The target is a protein adenylyltransferase, or possibly one domain of it.

Target sequence: MDFNINTWMKGYLDGLKALFASRLQFVGLQGSYCRGEATVNSDIDAVVILDQVTPGDLKAYGAMLDTLPNREKVCGFISGRQELLNWERSDLFQFYHDTTPVLGSIDFLLPQIDHEDIHRAIRIGACNIYHLCGHNMVHEKDVDILKNLYKSAAFTVQAVYYDQTRAYLKQKEELIPLLQPPEREILQTVINLKQQPNMAQTEFEQFSALLFNWAAGLIIEYKTE

The site is largely helical, with hydrophobic patches set among polar and charged side chains. The design facing it is a 63-residue minibinder.

Starting sequence: MTEEERERLLEVIDKFRYQIDYFFHGGGFYSYFQFRILISNISELAKVSQRDTYRLVFELFAR

Modelled complex:
């Protein structure tokens, strides 16, 4: 099936403009299409920001989506401006940086995010990885679970780098040479695991220990005041 | 979603049951992105859309 995201986005934008006109403040893409990682099974993670969103707007939006090809693949995020401005700030940090603008800008979110929000994003990521990695090491011992945790860790690495430099790099290949241990090893492992269909037991144990110990260190480093 | 797709999805969901349950019932450290990554990986492994993946996960784990 010859799906073209750029052609789909044009029809999507035309529909949004017809429906919402000047109320449409931002349109963007998140997820695998945004990161160049899309496959034939990838959903379309579209982002729409309006001046405000009512239930009637959601109904009209759904009806517009029903007229588009590949409706079943459409996921994403729709919000009013004020709800997004007051979103949970650690999530807002990662939301902002994982969104590619198509129409308009969400740069107005940046002043809402302070260093404590970035630290909270790092701490939450580290706590979840620590717990789930440890659980997998003790119980499931499943390679796919470990690979999922490394994918999650990549976003935490990006947050650590941002905390240190105020730069955010979406492309892992560009970020790796700029990192220091242990973050560089974590992100390199994310890349390597995508290319690795099988994993020996000793590799599973080594990669699990690396991830677990890294998360443990971050929890201690980024503790609440 | 076809019956074949549903069966594949159930198998993958069962593999990730603890991780899903952690975000629904007991983690306390919810992260929008970590949950989306989890759903995206389940969707990819099962070869089922994220939309159908969310629907079945919520059917099975929401109260």
């Amino acid at each position: 099936m010859d799906f073209n995201i750029n052609t789909w986005m044009k029809g999507y934008l035309d529909g949004l403009k017809a429906l919402f006109a000047s109320r449409l403040q931002f349109v963007g893409l998140q997820g695998s299409y945004c990161r160049g990682e899309a496959t034939v099974n990838s959903d379309i993670d579209a982002v729409v920001i309006l001046d405000q969103v009512t239930p009637g707007d959601l109904k009209a939006y759904g009806a517009m989506l029903d007229t588009l090809p590949n409706r079943e693949k459409v996921c994403g995020f729709i919000s009013g401006r004020q709800e997004l401005l007051n979103w949970e700030r650690s999530d807002l940090f990662q939301f902002y940086h994982d969104t590619t603008p198509v129409l308009g800008s969400i740069d107005f979110l940046l002043p809402q995010i302070d260093h404590e929000d970035i630290h909270r994003a790092i701490r939450i990521g580290a706590c979840n990885i620590y717990h789930l990695c440890g659980h997998n090491m003790v119980h499931e011992k499943d390679v796919d679970i470990l690979k999922n945790l490394y994918k999650s860790a990549a976003f935490t690495v990006q947050a650590v780098y941002y905390d240190q430099t105020r730069a955010y790099l979406k492309q892992k290949e560009e970020l790796i040479p700029l990192l220091q241990p242990p973050e560089r090893e974590i992100l390199q492992t994310v890349i390597n695991l995508k290319q690795q269909p099988n994993m020996a037991q000793t590799e599973f144990e080594q990669f699990s220990a690396l991830l677990f110990n890294w998360a443990a260190g971050l929890i201690i480093e980024y503790k609440t005041e | 979603m076809t019956e074949e797709e549903r069966e594949r999805l159930l198998e993958v969901i069962d593999k990730f049951r603890y991780q899903i349950d952690y975000f629904f019932h007991g983690g306390g450290f919810y992260s929008y992105f970590q949950f989306r990554i989890l759903i995206s990986n389940i969707s990819e492994l099962a070869k089922v859309s994220q939309r159908d993946t969310y629907r079945l996960v919520f059917e099975l784990f929401a109260r």

Binder helix 1 lies against target H131, L132 and I145, while helix 2 reaches target D45, F95, K151 and F155. Both helices meet target N128 and N148. All structures and outcomes here come from computer prediction, not from experiment.

Each candidate is made by editing the incumbent, the best design so far. Edited positions always belong to the binder.

## Candidate 1: F16Y, K47T

F16, in helix 1, rests against target D144, I145 and N148, while the loop residue K47 has no stable partner. The candidate is a poorer predicted binder. It cannot be placed reliably on the target, so its new contacts are unknown. The added hydroxyl at position 16 may fit badly, though K47T could also contribute.

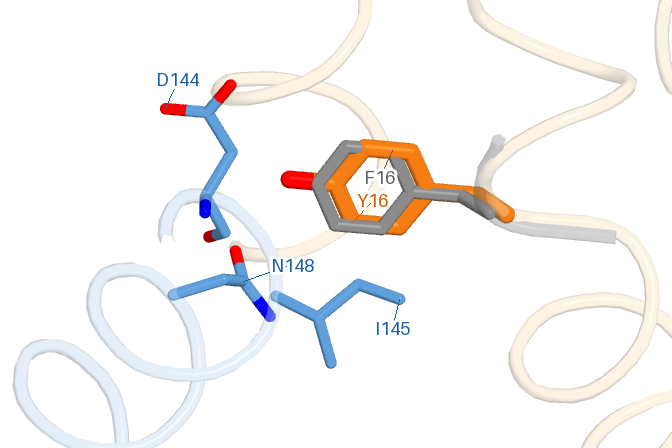
F16Y beside target D144, I145 and N148, with the old side chain gray, the new one orange and target residues blue. Throughout, dashed lines are the polar contacts of just the one model drawn; only those that persist from model to model count as bonds in the text.

## Candidate 2: F16I, L38S

The same F16 ring gives way to a branched side chain, and L38, which grazes target N148 from helix 2, becomes serine. Predicted binding is greatly reduced, and no dependable arrangement emerges. Shrinking two hydrophobic residues may loosen both the interface and the binder's own fold.

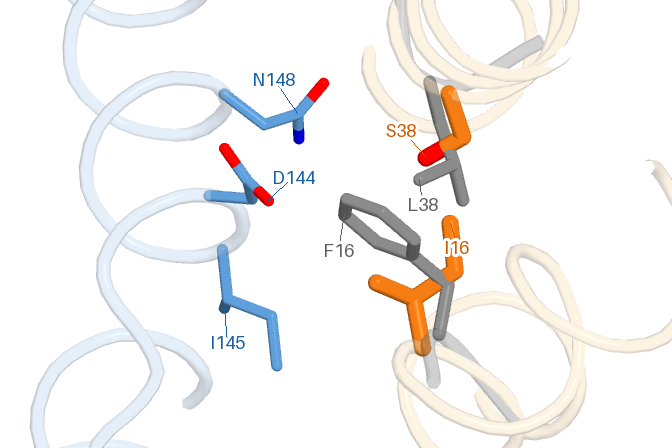
F16I and L38S, laid onto the earlier design's pose, with target D144, I145 and N148.

## Candidate 3: F33K, R36F

In helix 2, F33 nestles among target Q94, F95, D98 and F155. R36 hydrogen-bonds to target Q30 and forms a salt bridge with D45. These edits are predicted to impair binding severely. The complex is uncertain, but a plausible cause is the double mismatch: a charge facing aromatic rings, and a ring facing polar partners.

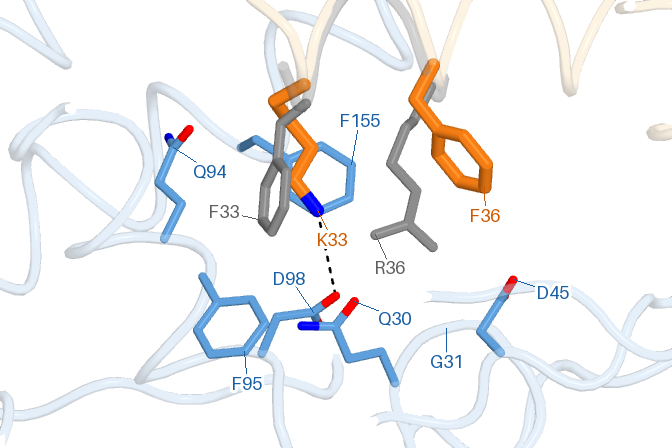
F33K and R36F with target Q30, D45, F95 and F155.

## Candidate 4: Y22R, L38A

Y22, in helix 1, hydrogen-bonds to target N128 and covers H131 and L132, whereas binder L38 only brushes target N148. The result is a far poorer predicted binder, with no trustworthy placement. Flexible arginine probably substitutes badly for the ring, although losing leucine may matter too.

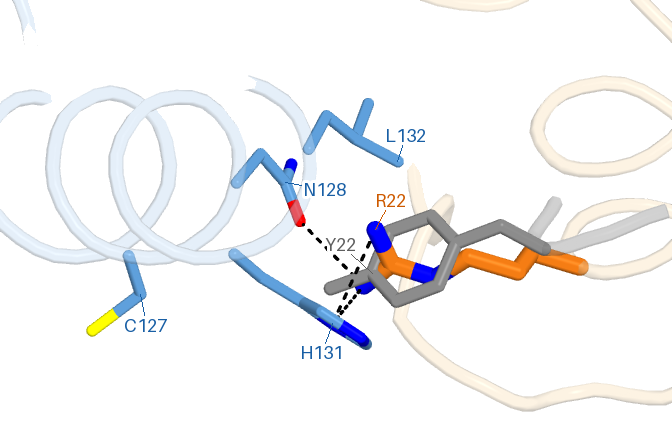
Y22R with target C127, N128, H131 and L132.

## Candidate 5: Y18E, R51F

Y18, in helix 1, hydrogen-bonds to target H131 and leans on L132 and H135. R51, in helix 3, sits near the like-charged target R71. This candidate is expected to be a much weaker binder. Its contacts are unresolved, but losing the tyrosine's packing may outweigh any relief from repulsion.

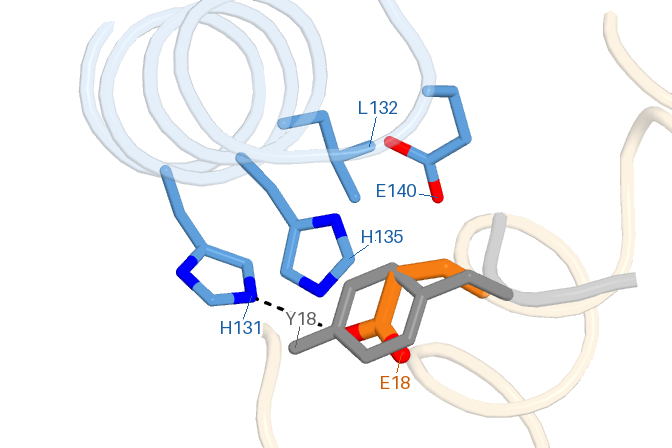
Y18E with target H131, L132, H135 and E140.

## Candidate 6: Q34E

Q34, in helix 2, hydrogen-bonds to target N128 and touches S152. Exchanging its amide for a similarly sized carboxylate is predicted to improve binding, and this candidate replaces the starting design as incumbent.

E34 keeps the bond to target N128 but loses S152. Elsewhere, binder S49 now meets target E72, and binder Y54 meets target C75. The carboxylate may be the better hydrogen-bond acceptor, or the benefit may come through those distant contacts.

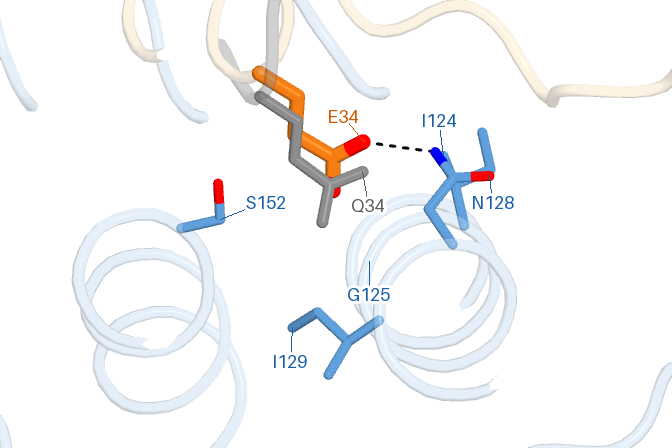
Q34E with target I124, G125, N128 and S152.

## Candidate 7: S49P

S49 lies in a loop against target E72. With proline there, predicted binding is essentially unchanged, so the incumbent stays. P49 touches the same residue, suggesting that the loop tolerates a stiffer backbone without profiting from it.

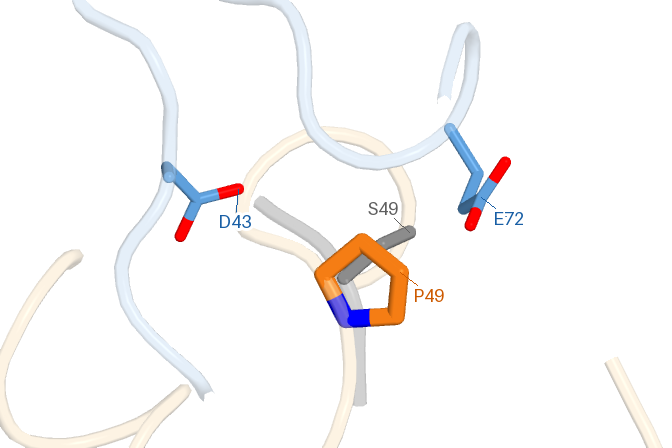
S49P with target D43 and E72.

## Candidate 8: F33N, E34K

One edit removes the ring lying against target F95 and F155, and the other reverses the charge of a side chain bonded to target N128. Together they are predicted to diminish binding sharply. No reliable complex is found. As in candidate 3, lost aromatic packing is a likely cause, though the charge reversal cannot be excluded.

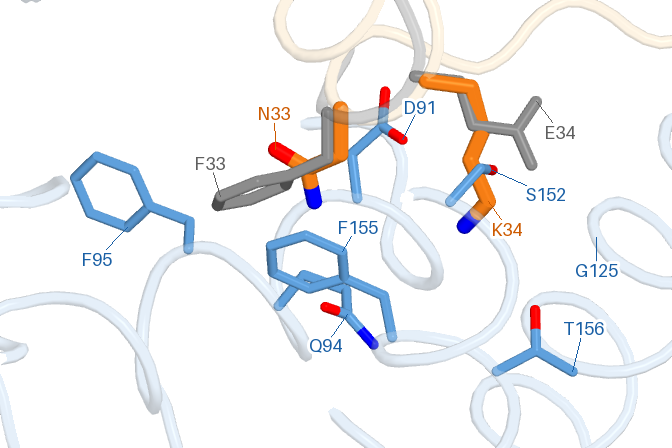
F33N and E34K with target Q94, F95, S152 and F155.

## Candidate 9: N41S, K47E

N41, in helix 2, touches target N148 and hydrogen-bonds to K151. Binder K47 still has no lasting contact. This is a better predicted binder, and both edits are carried forward.

S41 hydrogen-bonds to target N148 instead, which may suit its shorter reach. E47 finds no partner but could act through overall charge, so the credit cannot be assigned to either edit.

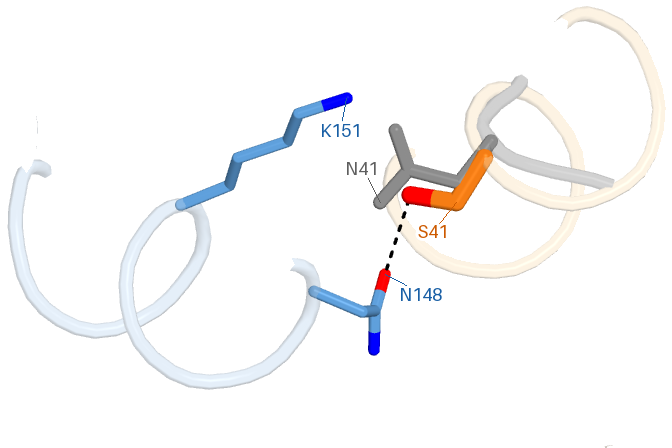
N41S with target N148 and K151.

## Candidate 10: Y22L, Y30F, E44T, S49K

Y22 engages target N128, H131 and L132, and E44, in helix 2, forms a salt bridge with target K151. In the loops, Y30 lies on target E88 and D91, while S49 now only skims target D43 and E72. Predicted binding is reduced by a wide margin.

L22 retains only target H131, F30 shifts to target N128, T44 loses the salt bridge, and K49 touches target E72. Binder Q19, F23 and F33 also lose contacts, suggesting that the disturbance spreads along both helices.

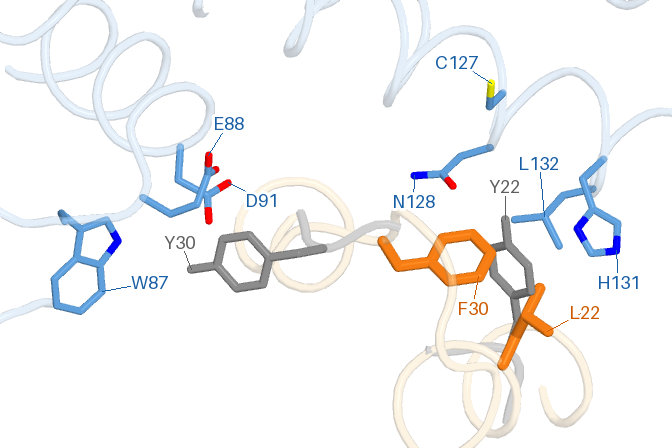
Y22L and Y30F with target E88, D91, N128, H131 and L132.

## Candidate 11: Q19Y, F23M

In helix 1, Q19 hydrogen-bonds to target E140 and touches I145, while F23 rests on target L132. Predicted binding is about the same, and neither edit is kept.

Y19 holds the old partners, adds target L132 and H135, and bonds to the backbone of target N136. However, M23 scarcely reaches target L132, and binder Y54 leaves target C75. The gains and losses may cancel.

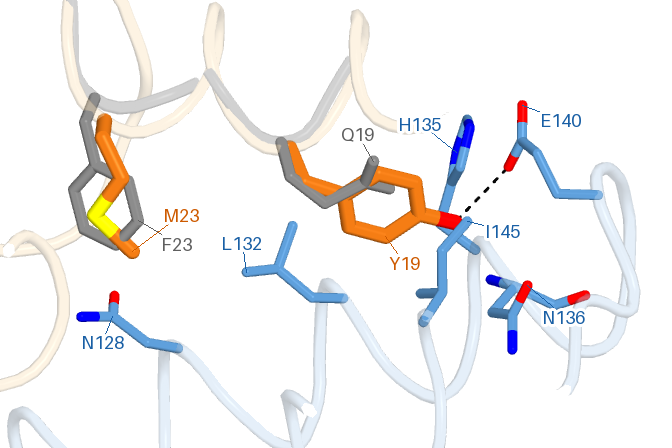
Q19Y and F23M with target L132, H135, N136, E140 and I145.

## Candidate 12: K15H, Y18K, Y32F, L45Y

In helix 1, K15 forms salt bridges with target D142 and D144, and Y18 bonds to target H131. In helix 2, Y32 makes a backbone hydrogen bond to target D91, and L45 touches target D144. The candidate is expected to be a far weaker binder.

Its position on the target is unclear. Mostly neutral histidine would replace lysine's salt bridges poorly, and the Y18 ring is lost again, but four simultaneous edits leave the cause open.

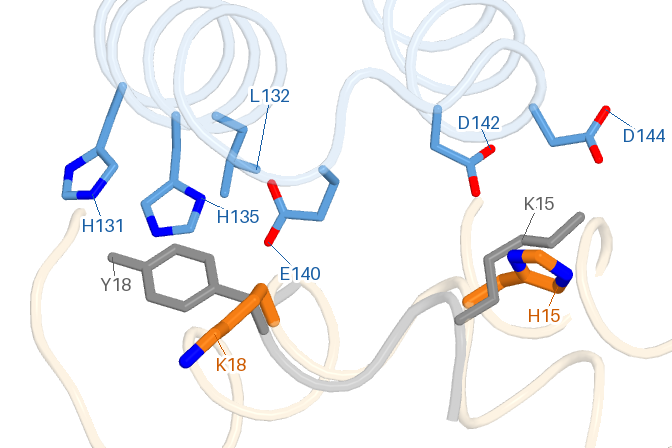
Y18K and K15H with target H131, L132, H135, D142 and D144.

## Candidate 13: S31N, R36F, L38P, Y54W

The loop residue S31 lightly contacts target D91, I124 and N128. R36 pairs with target Q30 and D45, L38 grazes target N148, and Y54, in helix 3, meets target C75. The combination is predicted to impair binding.

N31 settles against target I124, F36 moves to target G125 and N128, P38 still grazes target N148, and W54 has no stable partner. Binder Q19, Y22 and F33 each lose a contact. The loss of arginine's polar bonds and strain from proline in a helix are both plausible causes.

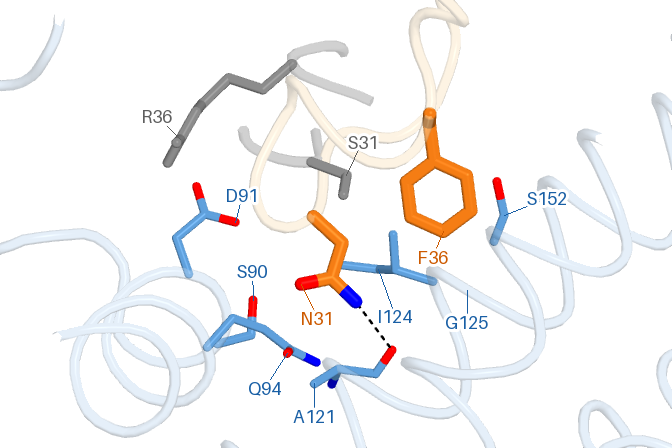
S31N and R36F with target D91, Q94, I124 and G125.

## Candidate 14: F29E, Q50M

The loop residue F29 lies against target I124, C127 and N128, with a backbone hydrogen bond to the last. Q50, in helix 3, touches target D43 and makes a backbone bond to it. These edits are predicted to boost binding, and both enter the incumbent.

E29 keeps its backbone bond and the contact with target I124, and adds a salt bridge to target R120. M50 touches target D43 without the bond. The new charge pair is the likeliest explanation, although neither edit is tested alone.

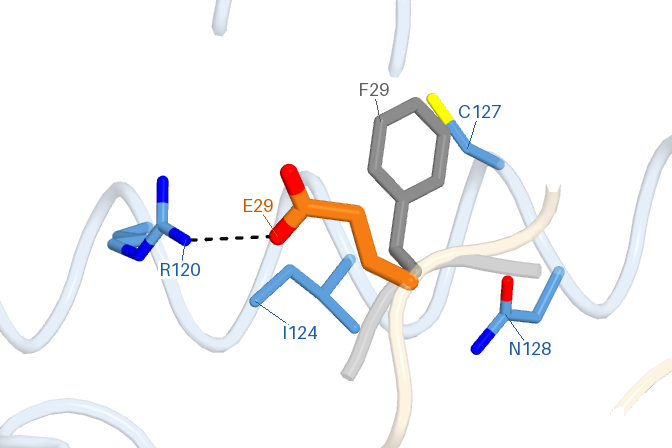
F29E with target R120, I124, C127 and N128.

## Candidate 15: Q19M, S31T

Q19 bonds to target E140 and touches I145, while S31 brushes target D91 and I124. Predicted binding is effectively unchanged, so the incumbent stands. M19 lies against target L132 and L149, and T31 remains peripheral. Hydrophobic packing may roughly repay the lost hydrogen bond.

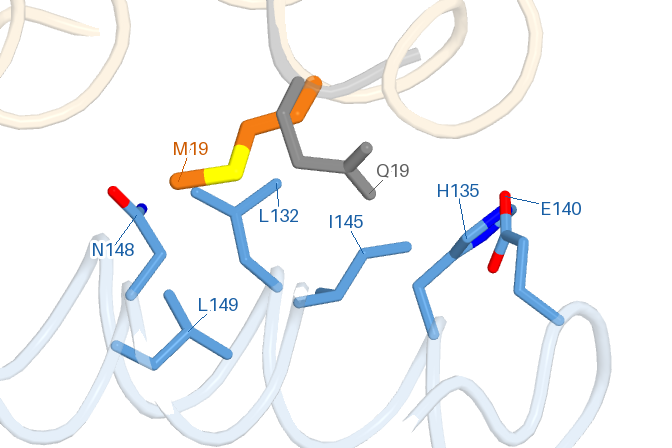
Q19M with target L132, E140, I145 and L149.

## Candidate 16: Q19M, I20L, S40E, R55E

Of these four residues, only Q19 has consistent partners, target E140 and I145. I20, S40 and R55 sit in binder helices 1, 2 and 3, respectively. Predicted binding is improved, and all four edits are kept.

M19 packs against target L132 and I145, L20 and E55 make no stable contact, and E40 sits near the like-charged target D43 and D45. Binder R36 gains a salt bridge to target D98 but also approaches target R35. The extra bridge may help, yet the contacts do not clearly explain the gain, especially as Q19M brings no net benefit in candidate 15.

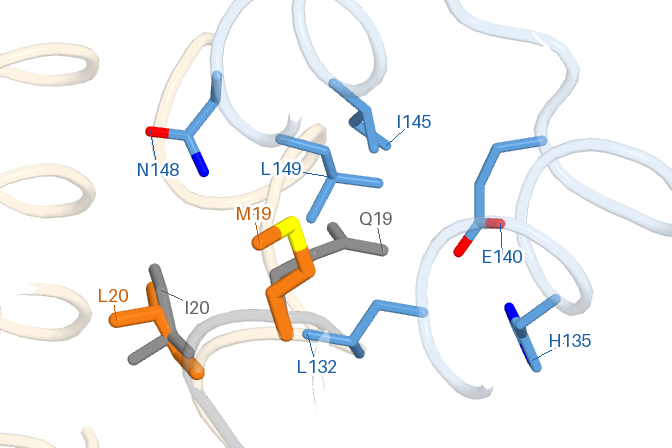
Q19M and I20L with target L132, E140, I145 and L149.

## What the target wants

Candidate 16 is the best design overall and a far better predicted binder than the start. It carries Q19M, I20L, F29E, Q34E, S40E, N41S, K47E, Q50M and R55E.

Final sequence: MTEEERERLLEVIDKFRYMLDYFFHGGGEYSYFEFRILIESISELAEVSMRDTYELVFELFAR

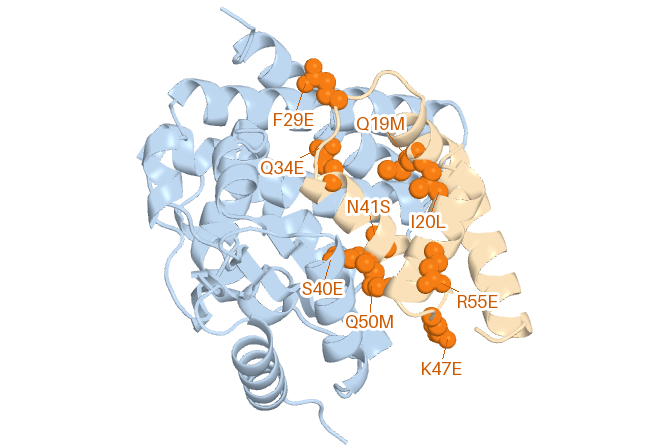
The final complex, with the target pale blue, the binder pale orange and side chains that differ from the start as orange spheres.

The predictions favor an aromatic framework on the binder: F16 against target I145 and N148, Y18 and Y22 over target H131 and L132, and F33 against target F95 and F155. Around it, they favor complementary charges, with K15 facing target D142 and D144, E29 facing target R120, R36 facing target D45 and D98, and E44 facing target K151.

Glutamate at position 34, bonded to target N128, is the only improvement traced to a single edit. A small hydrogen-bonding residue appears to suit position 41, while positions 19 and 49 seem to tolerate some variety.

The predictions disfavor replacing the framework rings with smaller or charged side chains, removing salt bridges, and possibly disturbing binder L38. Because these warnings come from combined edits, they are firmest where the pattern repeats, at binder positions 16, 18, 22, 33 and 36.